The target is a ricin B lectin domain-containing protein from Sphaerobolus stellatus: MSIIGHYNIFSAAPGQLSTFIGQVPQTSPPPDILVLVQPPEVPAEIWTVKSTDTDKFIVCAERSPPSNYCWILKENGLFVSATSPPTAFFIVQVEDGNVLITVPQQDLALTLSEEELDEDGLPPISANPINFSENQRWTFQALGLD

The starting design is a 63-residue minibinder: SKRKKWLEKLRELARIVMKKEPEIYEEYAKKYAGSGGTYEELYEGLVEFLRERGLEKYVKMVQ

Folding the sequences together gives this model.
């Protein structure tokens, strides 16, 4: 319930990959940008978790500009968008202090997909049926900025 | 690729700093979190961060 705050968000899978967005083109309107992962040695993204109602959350990057670059789930991946309404997620505590990030009404969880690696050799993020595997478990590391 | 080459350079230096100077690495990571920099820019930022603090010795350890 009280997960509102500022975080780095890491996968619990081996490698401890962190979530980030890359360079943001300076266009008008700003484009939707795919959320990626990167090795833990690279400075991580700062995400702000905000409540939409009592049980659901949105996740937004602290980039400027554009502000309010928030997670939106599409069929081909997790994106950030400044122009579309954000996707609201359940953030569900599981064992060992990890969370699942689940899609309301669809029994899907945000997952590091092991099937196809990106051009940097890193797994993309997808929404897959909930199976509680390590690649569906995330660690929210609080930053103490709030 | 060039991007992957810079990533490996950044990881090599960062691992040394994380081990030898964890508080310095945390300050660097906090300063550059969410910056959107390329791996080259982040590497050069770490080098400069270390140089400003008299820690260029670690830069030389990665050749």
């Amino acid at each position: 319930m009280s997960i509102i705050g500022h975080y780095n968000i890491f996968s619990a899978a081996p490698g401890q990959l962190s979530t980030f967005i890359g360079q943001v083109p300076q266009t008008s309107p700003p484009p939707d940008i795919l959320v990626l992962v990167q090795p833990p040695e690279v400075p991580a993204e700062i995400w702000t978790v905000k409540s939409t109602d009592t049980d659901k959350f949105i996740v937004c990057a602290e980039r400027s500009p554009p502000s309010n670059y928030c997670w939106i789930l599409k069929e081909n991946g997790l994106f950030v968008s400044a122009t579309s309404p954000p996707t609201a997620f359940f953030i569900v505590q599981v064992e060992d202090g990890n969370v699942l990030i689940t899609v309301p009404q669809q029994d899907l969880a945000l997952t590091l997909s092991e099937e196809e690696l990106d051009e940097d050799g890193l797994p993309p993020i997808s929404a897959n049926p909930i199976n509680f595997s390590e690649n569906q478990r995330w660690t929210f590391q609080a930053l103490g900025l709030d | 690729s060039k991007r992957k080459k810079w990533l490996e350079k950044l990881r090599e230096l960062a691992r040394i700093v994380m081990k030898k100077e964890p508080e310095i690495y945390e300050e660097y990571a906090k300063k550059y979190a969410g910056s959107g920099g390329t791996y080259e820019e982040l590497y050069e930022g770490l080098v400069e961060f270390l140089r400003e603090r008299g820690l260029e010795k670690y830069v030389k350890m990665v050749q």

All structures and binding effects described here are computed, with none measured.

The binder's first helix sets Leu7, Leu10, Arg11, Ala14, Arg15 and Met18 along the target's Pro39–Val42 loop segment. Both arginines form salt bridges with target Glu41, while binder Arg3 pairs with target Asp120. From the other two helices, Tyr28, Tyr32 and Leu42 gather around target Pro43, and Tyr25 hydrogen-bonds to the backbone of target Glu41. The binder loop joining those helices lies by the target's Ala44, Ile46 and Arg63.

Each mutant is compared with the template, the best design so far. Replacements are always in the binder.

Problem. Does the mutant with tyrosine in place of Ser35 show enhanced affinity over the template?

Solution. No, predicted affinity is diminished. The loop serine grazes target Arg63, and tyrosine only grazes target Ser64. Contacts appear elsewhere, with the target's Asp120 and Phe20, but binder Gly34 loses its hydrogen bond to Arg63, which may contribute.

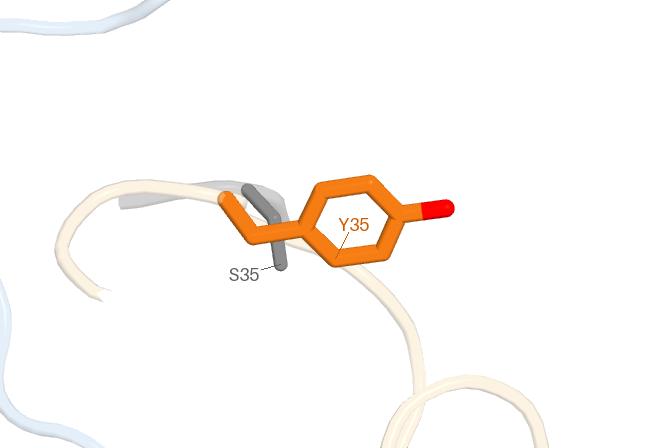
Tyrosine (orange) in place of Ser35 (gray), with no target residue (blue in close-ups) near enough to draw. Here and below, any dashes link polar atoms that lie close in one sampled model; the discussion ignores those that don't recur across predictions.

Problem. Does the binder bind better with leucine in place of Gly36?

Solution. No, it is predicted to bind worse. This loop glycine lightly touches the target's Gln23 and Arg63. The mutant cannot be placed reliably, so contacts offer no explanation.

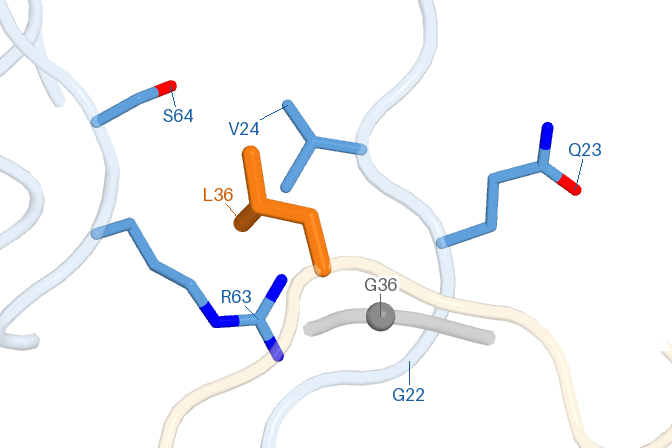
Leucine in place of Gly36, near target Gln23, Arg63 and Ser64.

Problem. Would proline in place of Ala29 be preferred for engaging the target?

Solution. No, the template is predicted to bind far better. Ala29 brushes target Pro43 from the second helix, and the mutant finds no dependable position. Proline lacks a backbone NH and probably disrupts that helix.

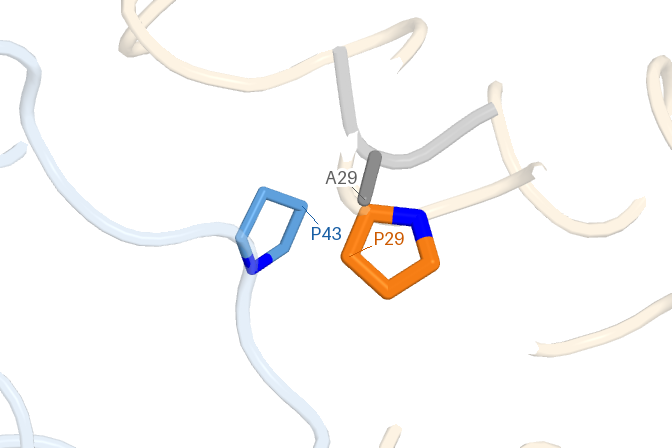
Proline in place of Ala29, beside target Pro43.

Problem. Is affinity enhanced with histidines in place of Arg11 and Met18, tryptophan in place of Tyr25 and tyrosine in place of Ser35?

Solution. No, predicted affinity is greatly diminished, and the binding geometry becomes uncertain. The first three original residues all engage target Glu41, through a salt bridge, packing and a backbone hydrogen bond. Disturbing them together is plausibly costly, though no single replacement can be blamed.

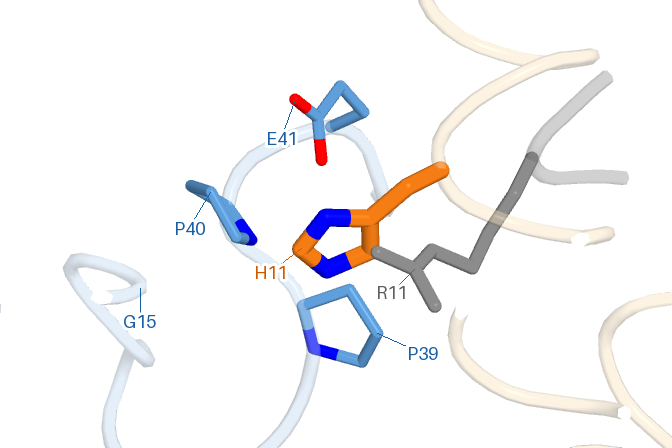
Histidine in place of Arg11, near target Pro39, Pro40 and Glu41.

Problem. Does the binder bind better with alanine in place of Leu10?

Solution. No, far worse in the prediction, with no clear placement. Leu10 rests against target Val42. A methyl group probably cannot fill that hydrophobic space, and may also support the binder's helices less well.

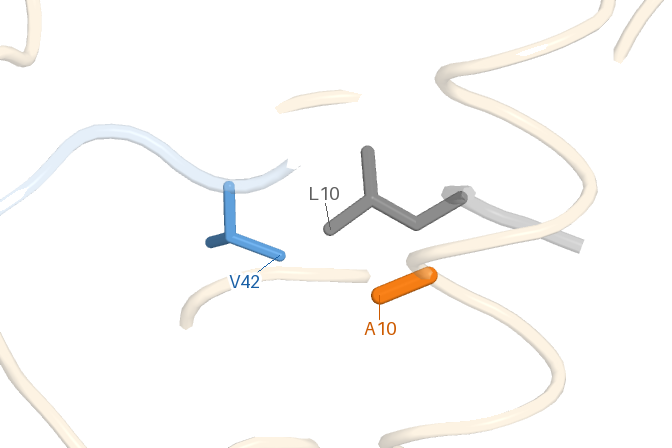
Alanine in place of Leu10, beside target Val42.

Problem. Would leucine in place of Gly37 be preferred?

Solution. Yes, it is predicted to bind better and becomes the template. Neither residue keeps a steady target contact, and binder Gly34 loses its bond to target Arg63, so contacts do not explain the gain. Leucine may restrict a flexible loop.

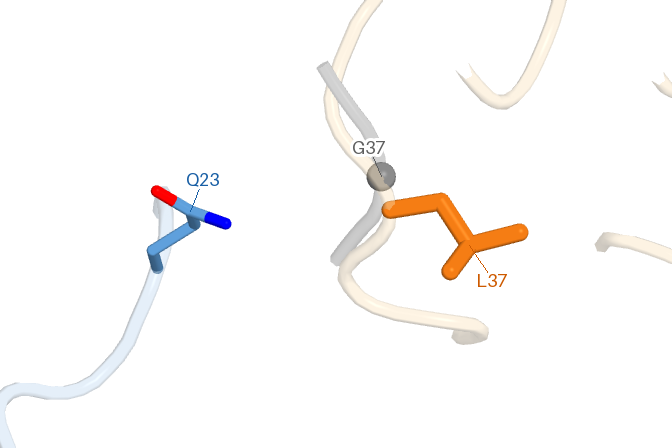
Leucine in place of Gly37, near target Gln23.

Problem. Is affinity enhanced with aspartate in place of Ser1, glutamine in place of Arg15 and methionines in place of Lys30 and Tyr39?

Solution. No, computed affinity falls sharply. Asp1 brings negative charge close to target Asp120, and Gln15 offers target Glu41 a hydrogen bond instead of a salt bridge. Met39 packs against the target's Phe20 and Val42 but loses tyrosine's hydrogen bond to target Gln38. Position 30 stays out of contact. The charge changes look unfavorable, but neither is isolated.

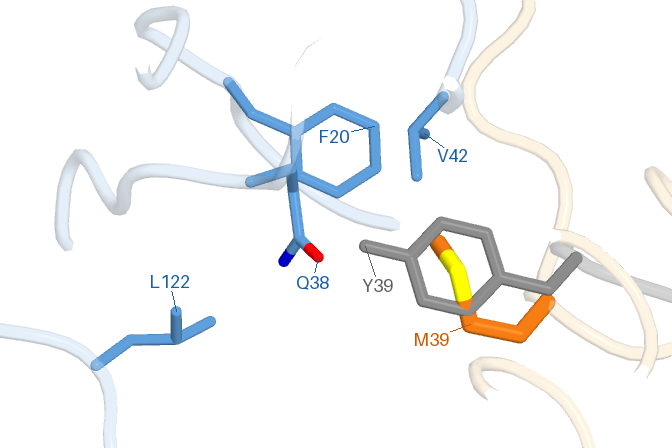
Methionine in place of Tyr39, among target Phe20, Gln38, Val42 and Leu122.

Problem. Does the binder bind better with alanine in place of Gly34?

Solution. No, modelled binding is worse, although alanine keeps the backbone hydrogen bond with target Ala44 and adds packing against target Ile46. The loop may need a backbone shape that glycine adopts more easily.

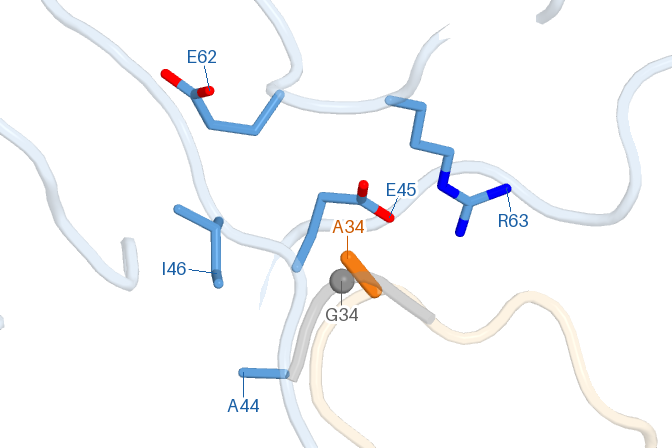
Alanine in place of Gly34, near target Ala44, Ile46 and Arg63.

Problem. Would asparagine in place of Arg11 be preferred?

Solution. No, the template is expected to bind far better. Asparagine still meets target Pro39 but loses both the packing and the salt bridge with target Glu41. It is probably too short, and it brings no positive charge to this acidic spot.

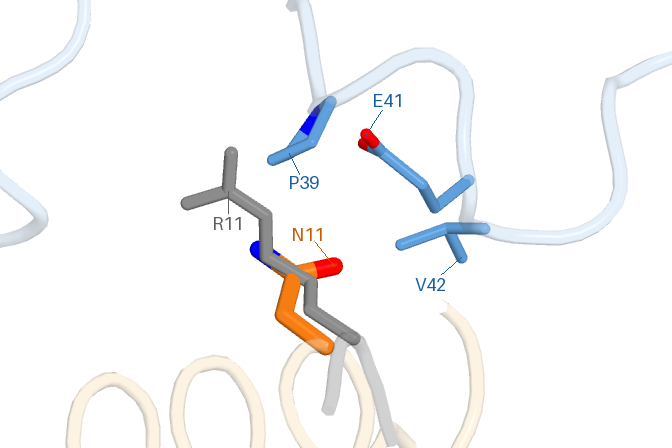
Asparagine in place of Arg11, near target Pro39, Glu41 and Val42.

Problem. Is affinity enhanced with asparagine in place of Lys4, arginines in place of Leu7 and Lys30, and glycine in place of Ala33?

Solution. No, predicted affinity is much diminished, and the mutant has no trustworthy placement. In the template, Leu7 covers target Pro39, Ala33 meets target Ile46, Lys4 grazes target Asp120 and Lys30 makes no steady contact. Lost hydrophobic packing is one possible cause.

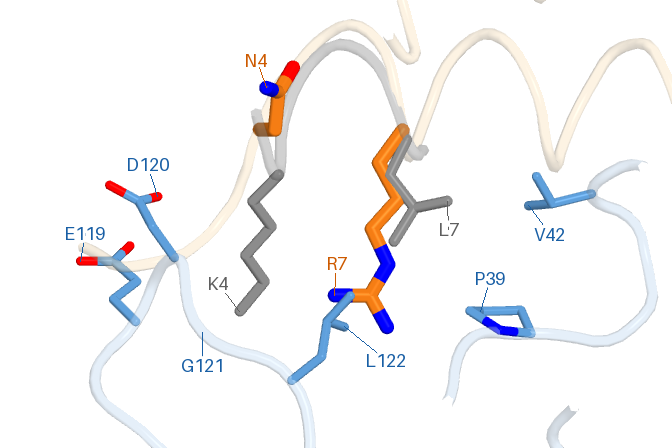
Arginine in place of Leu7 and asparagine in place of Lys4, laid onto the template's pose near target Pro39, Val42 and Asp120.

Problem. Does the binder bind better with phenylalanine in place of Lys4?

Solution. No, the prediction is worse. Both side chains just reach target Asp120, but an uncharged ring presumably suits an acidic neighbor less than lysine does.

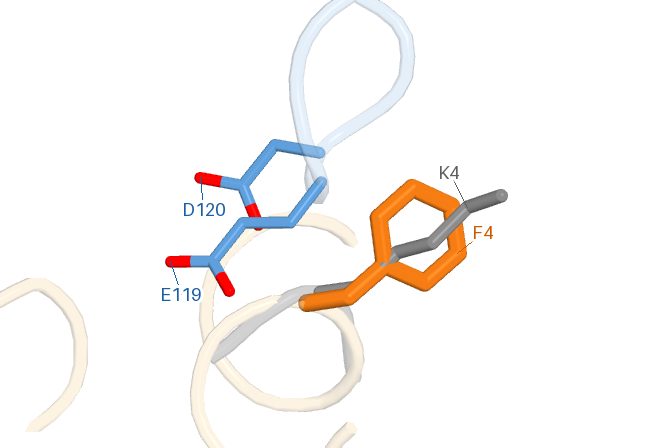
Phenylalanine in place of Lys4, near target Glu119 and Asp120.

Problem. Would tryptophan in place of Gly36 be preferred?

Solution. Yes, it is predicted to bind better and is carried forward. Where glycine hardly met the target, tryptophan packs against the target's Arg63, Pro65 and Tyr69 and hydrogen-bonds to the Pro65 backbone. A broad ring with an NH donor can do both jobs, as the earlier leucine could not. The binder's first helix also gains packing, while its Gly34 releases target Ala44 and its Leu42 leaves target Pro43.

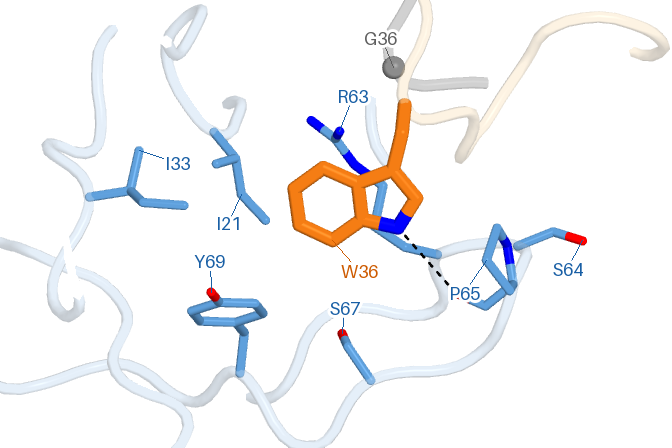
Tryptophan in place of Gly36, among target Ile21, Ile33, Arg63, Pro65 and Tyr69.

Problem. Is affinity enhanced with serine in place of Ala29?

Solution. No, predicted affinity is comparable, and the template stays. Alanine now packs against target Pro43, whereas serine skims it and target Ala44. Either small side chain seems acceptable.

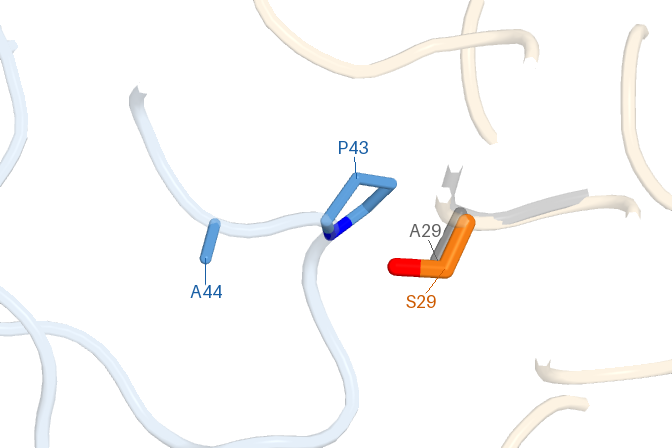
Serine in place of Ala29, beside target Pro43 and Ala44.

Problem. Does the binder bind better with leucine in place of Lys4?

Solution. No, computed binding is far worse. Lysine's packing against target Asp120 dwindles to a light touch, and binder Arg3 loses its packing with target Glu119. As with phenylalanine, removing positive charge beside this acidic loop is a likely cause.

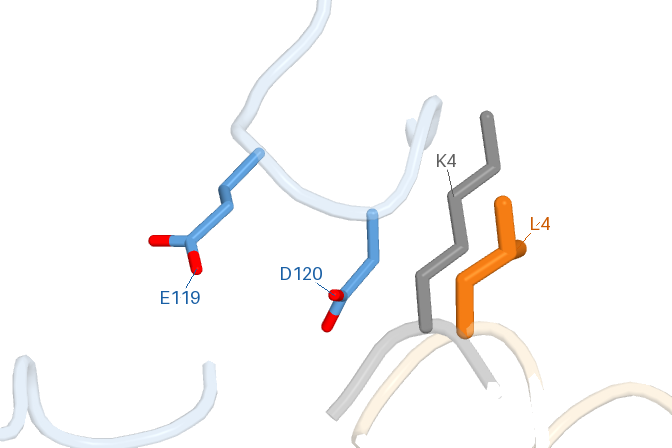
Leucine in place of Lys4, near target Glu119 and Asp120.

Problem. Would a mutant with lysine in place of Arg11, glutamate in place of Lys19, serine in place of Ala33 and tyrosine in place of Ser35 be preferred?

Solution. Yes, it is predicted to bind better, and all four replacements enter the template. Lys11 keeps the packing against the target's Pro39 and Glu41 without the salt bridge, so that bridge appears dispensable. Glu19 makes no steady contact, and Ser33 loosens the hold on target Ile46. Tyr35 trades a backbone hydrogen bond to target Arg63 for packing against target Ser64. Binder Trp36 gains target Ile21, and at target Pro43 binder Leu42 returns as Tyr32 leaves. Credit cannot be divided, and Tyr35 alone was unfavorable in the starting design.

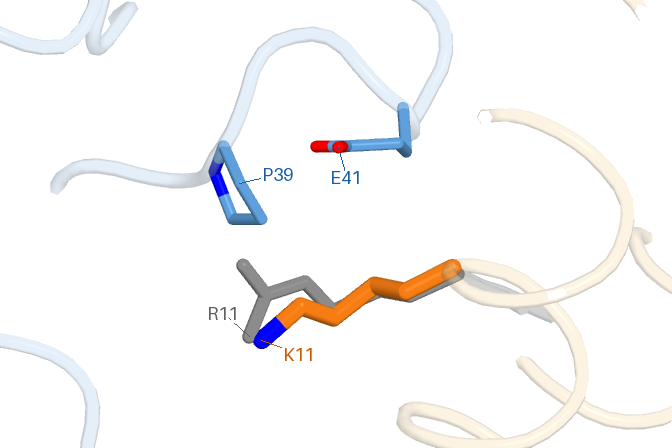
Lysine in place of Arg11, beside target Pro39 and Glu41.

Problem. Is affinity enhanced with glutamine in place of Gly34?

Solution. No, modelled affinity is diminished. The backbone hydrogen bond, now with target Ser64, survives, and the side chain adds no contact. As with alanine, the cost may lie in loop shape.

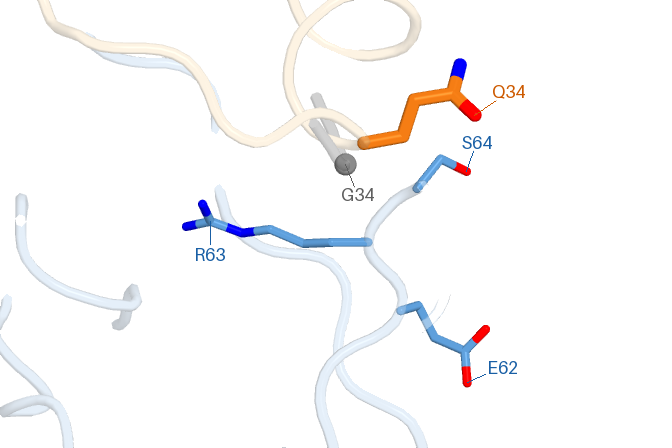
Glutamine in place of Gly34, near target Glu62, Arg63 and Ser64.

Problem. Does the binder bind better with arginine in place of Lys11, glutamate in place of Arg15, methionine in place of Ala29 and lysine in place of Arg53?

Solution. No, it is predicted to bind far worse. Arg11 regains its salt bridge with target Glu41, but Glu15 turns another into a meeting of like charges. Met29 packs against the target's Val42 and Pro43, binder Tyr25 loses a hydrogen bond to the backbone of target Pro40, and position 53 has no steady contact. Repulsion is a likely contributor, though not tested alone.

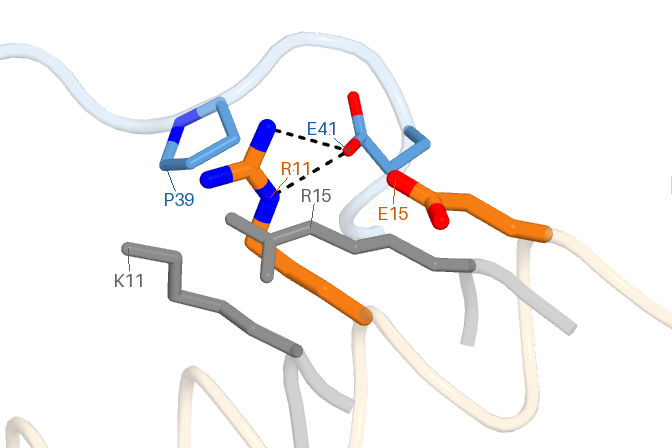
Arginine in place of Lys11 and glutamate in place of Arg15, near target Pro39 and Glu41.

Problem. Would serine in place of Glu26 be preferred?

Solution. No, neither is predicted to bind better, so the template stands. This position in the second helix makes no steady target contact with either side chain.

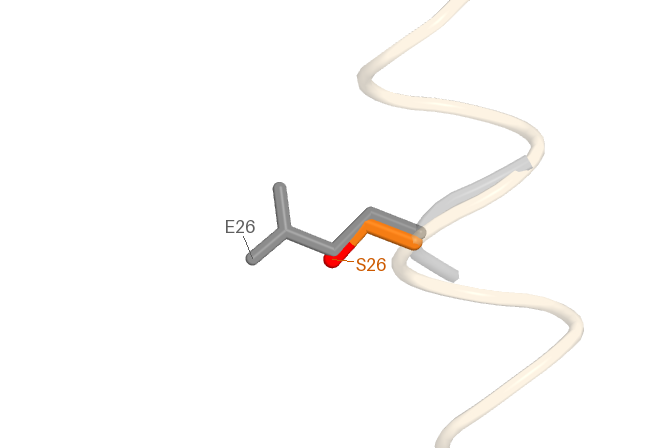
Serine in place of Glu26, with no target residue near enough to draw.

The best design carries Lys11, Glu19, Ser33, Tyr35, Trp36 and Leu37. It has a confidently modelled interface and is predicted to bind far better than the start: SKRKKWLEKLKELARIVMEKEPEIYEEYAKKYSGYWLTYEELYEGLVEFLRERGLEKYVKMVQ

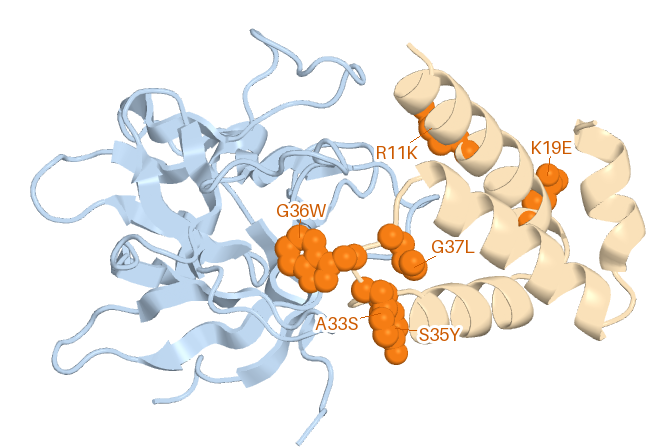
The final complex, with the target pale blue, the binder pale orange and side chains that differ from the start as orange spheres.

For this target, the predictions favor positive charge facing its acidic loops: binder Arg3 and Lys4 by target Glu119 and Asp120, and Arg15 and a long basic residue at 11 by target Glu41. They favor hydrophobic cover of the target's Pro40–Pro43 stretch, from binder Leu10, Met18, Tyr28, Leu42 and a small residue at 29, with Tyr25 bonding to the target backbone. In the binder's loop they favor glycine at 34, leucine at 37 and tryptophan at 36, which lies against the target's Ile21, Ile33, Arg63, Pro65 and Tyr69.

They disfavor shortening binder positions 10 or 11, hydrophobic residues at 4, proline at 29 and, on evidence from combined replacements only, acidic residues facing target Glu41 or Asp120.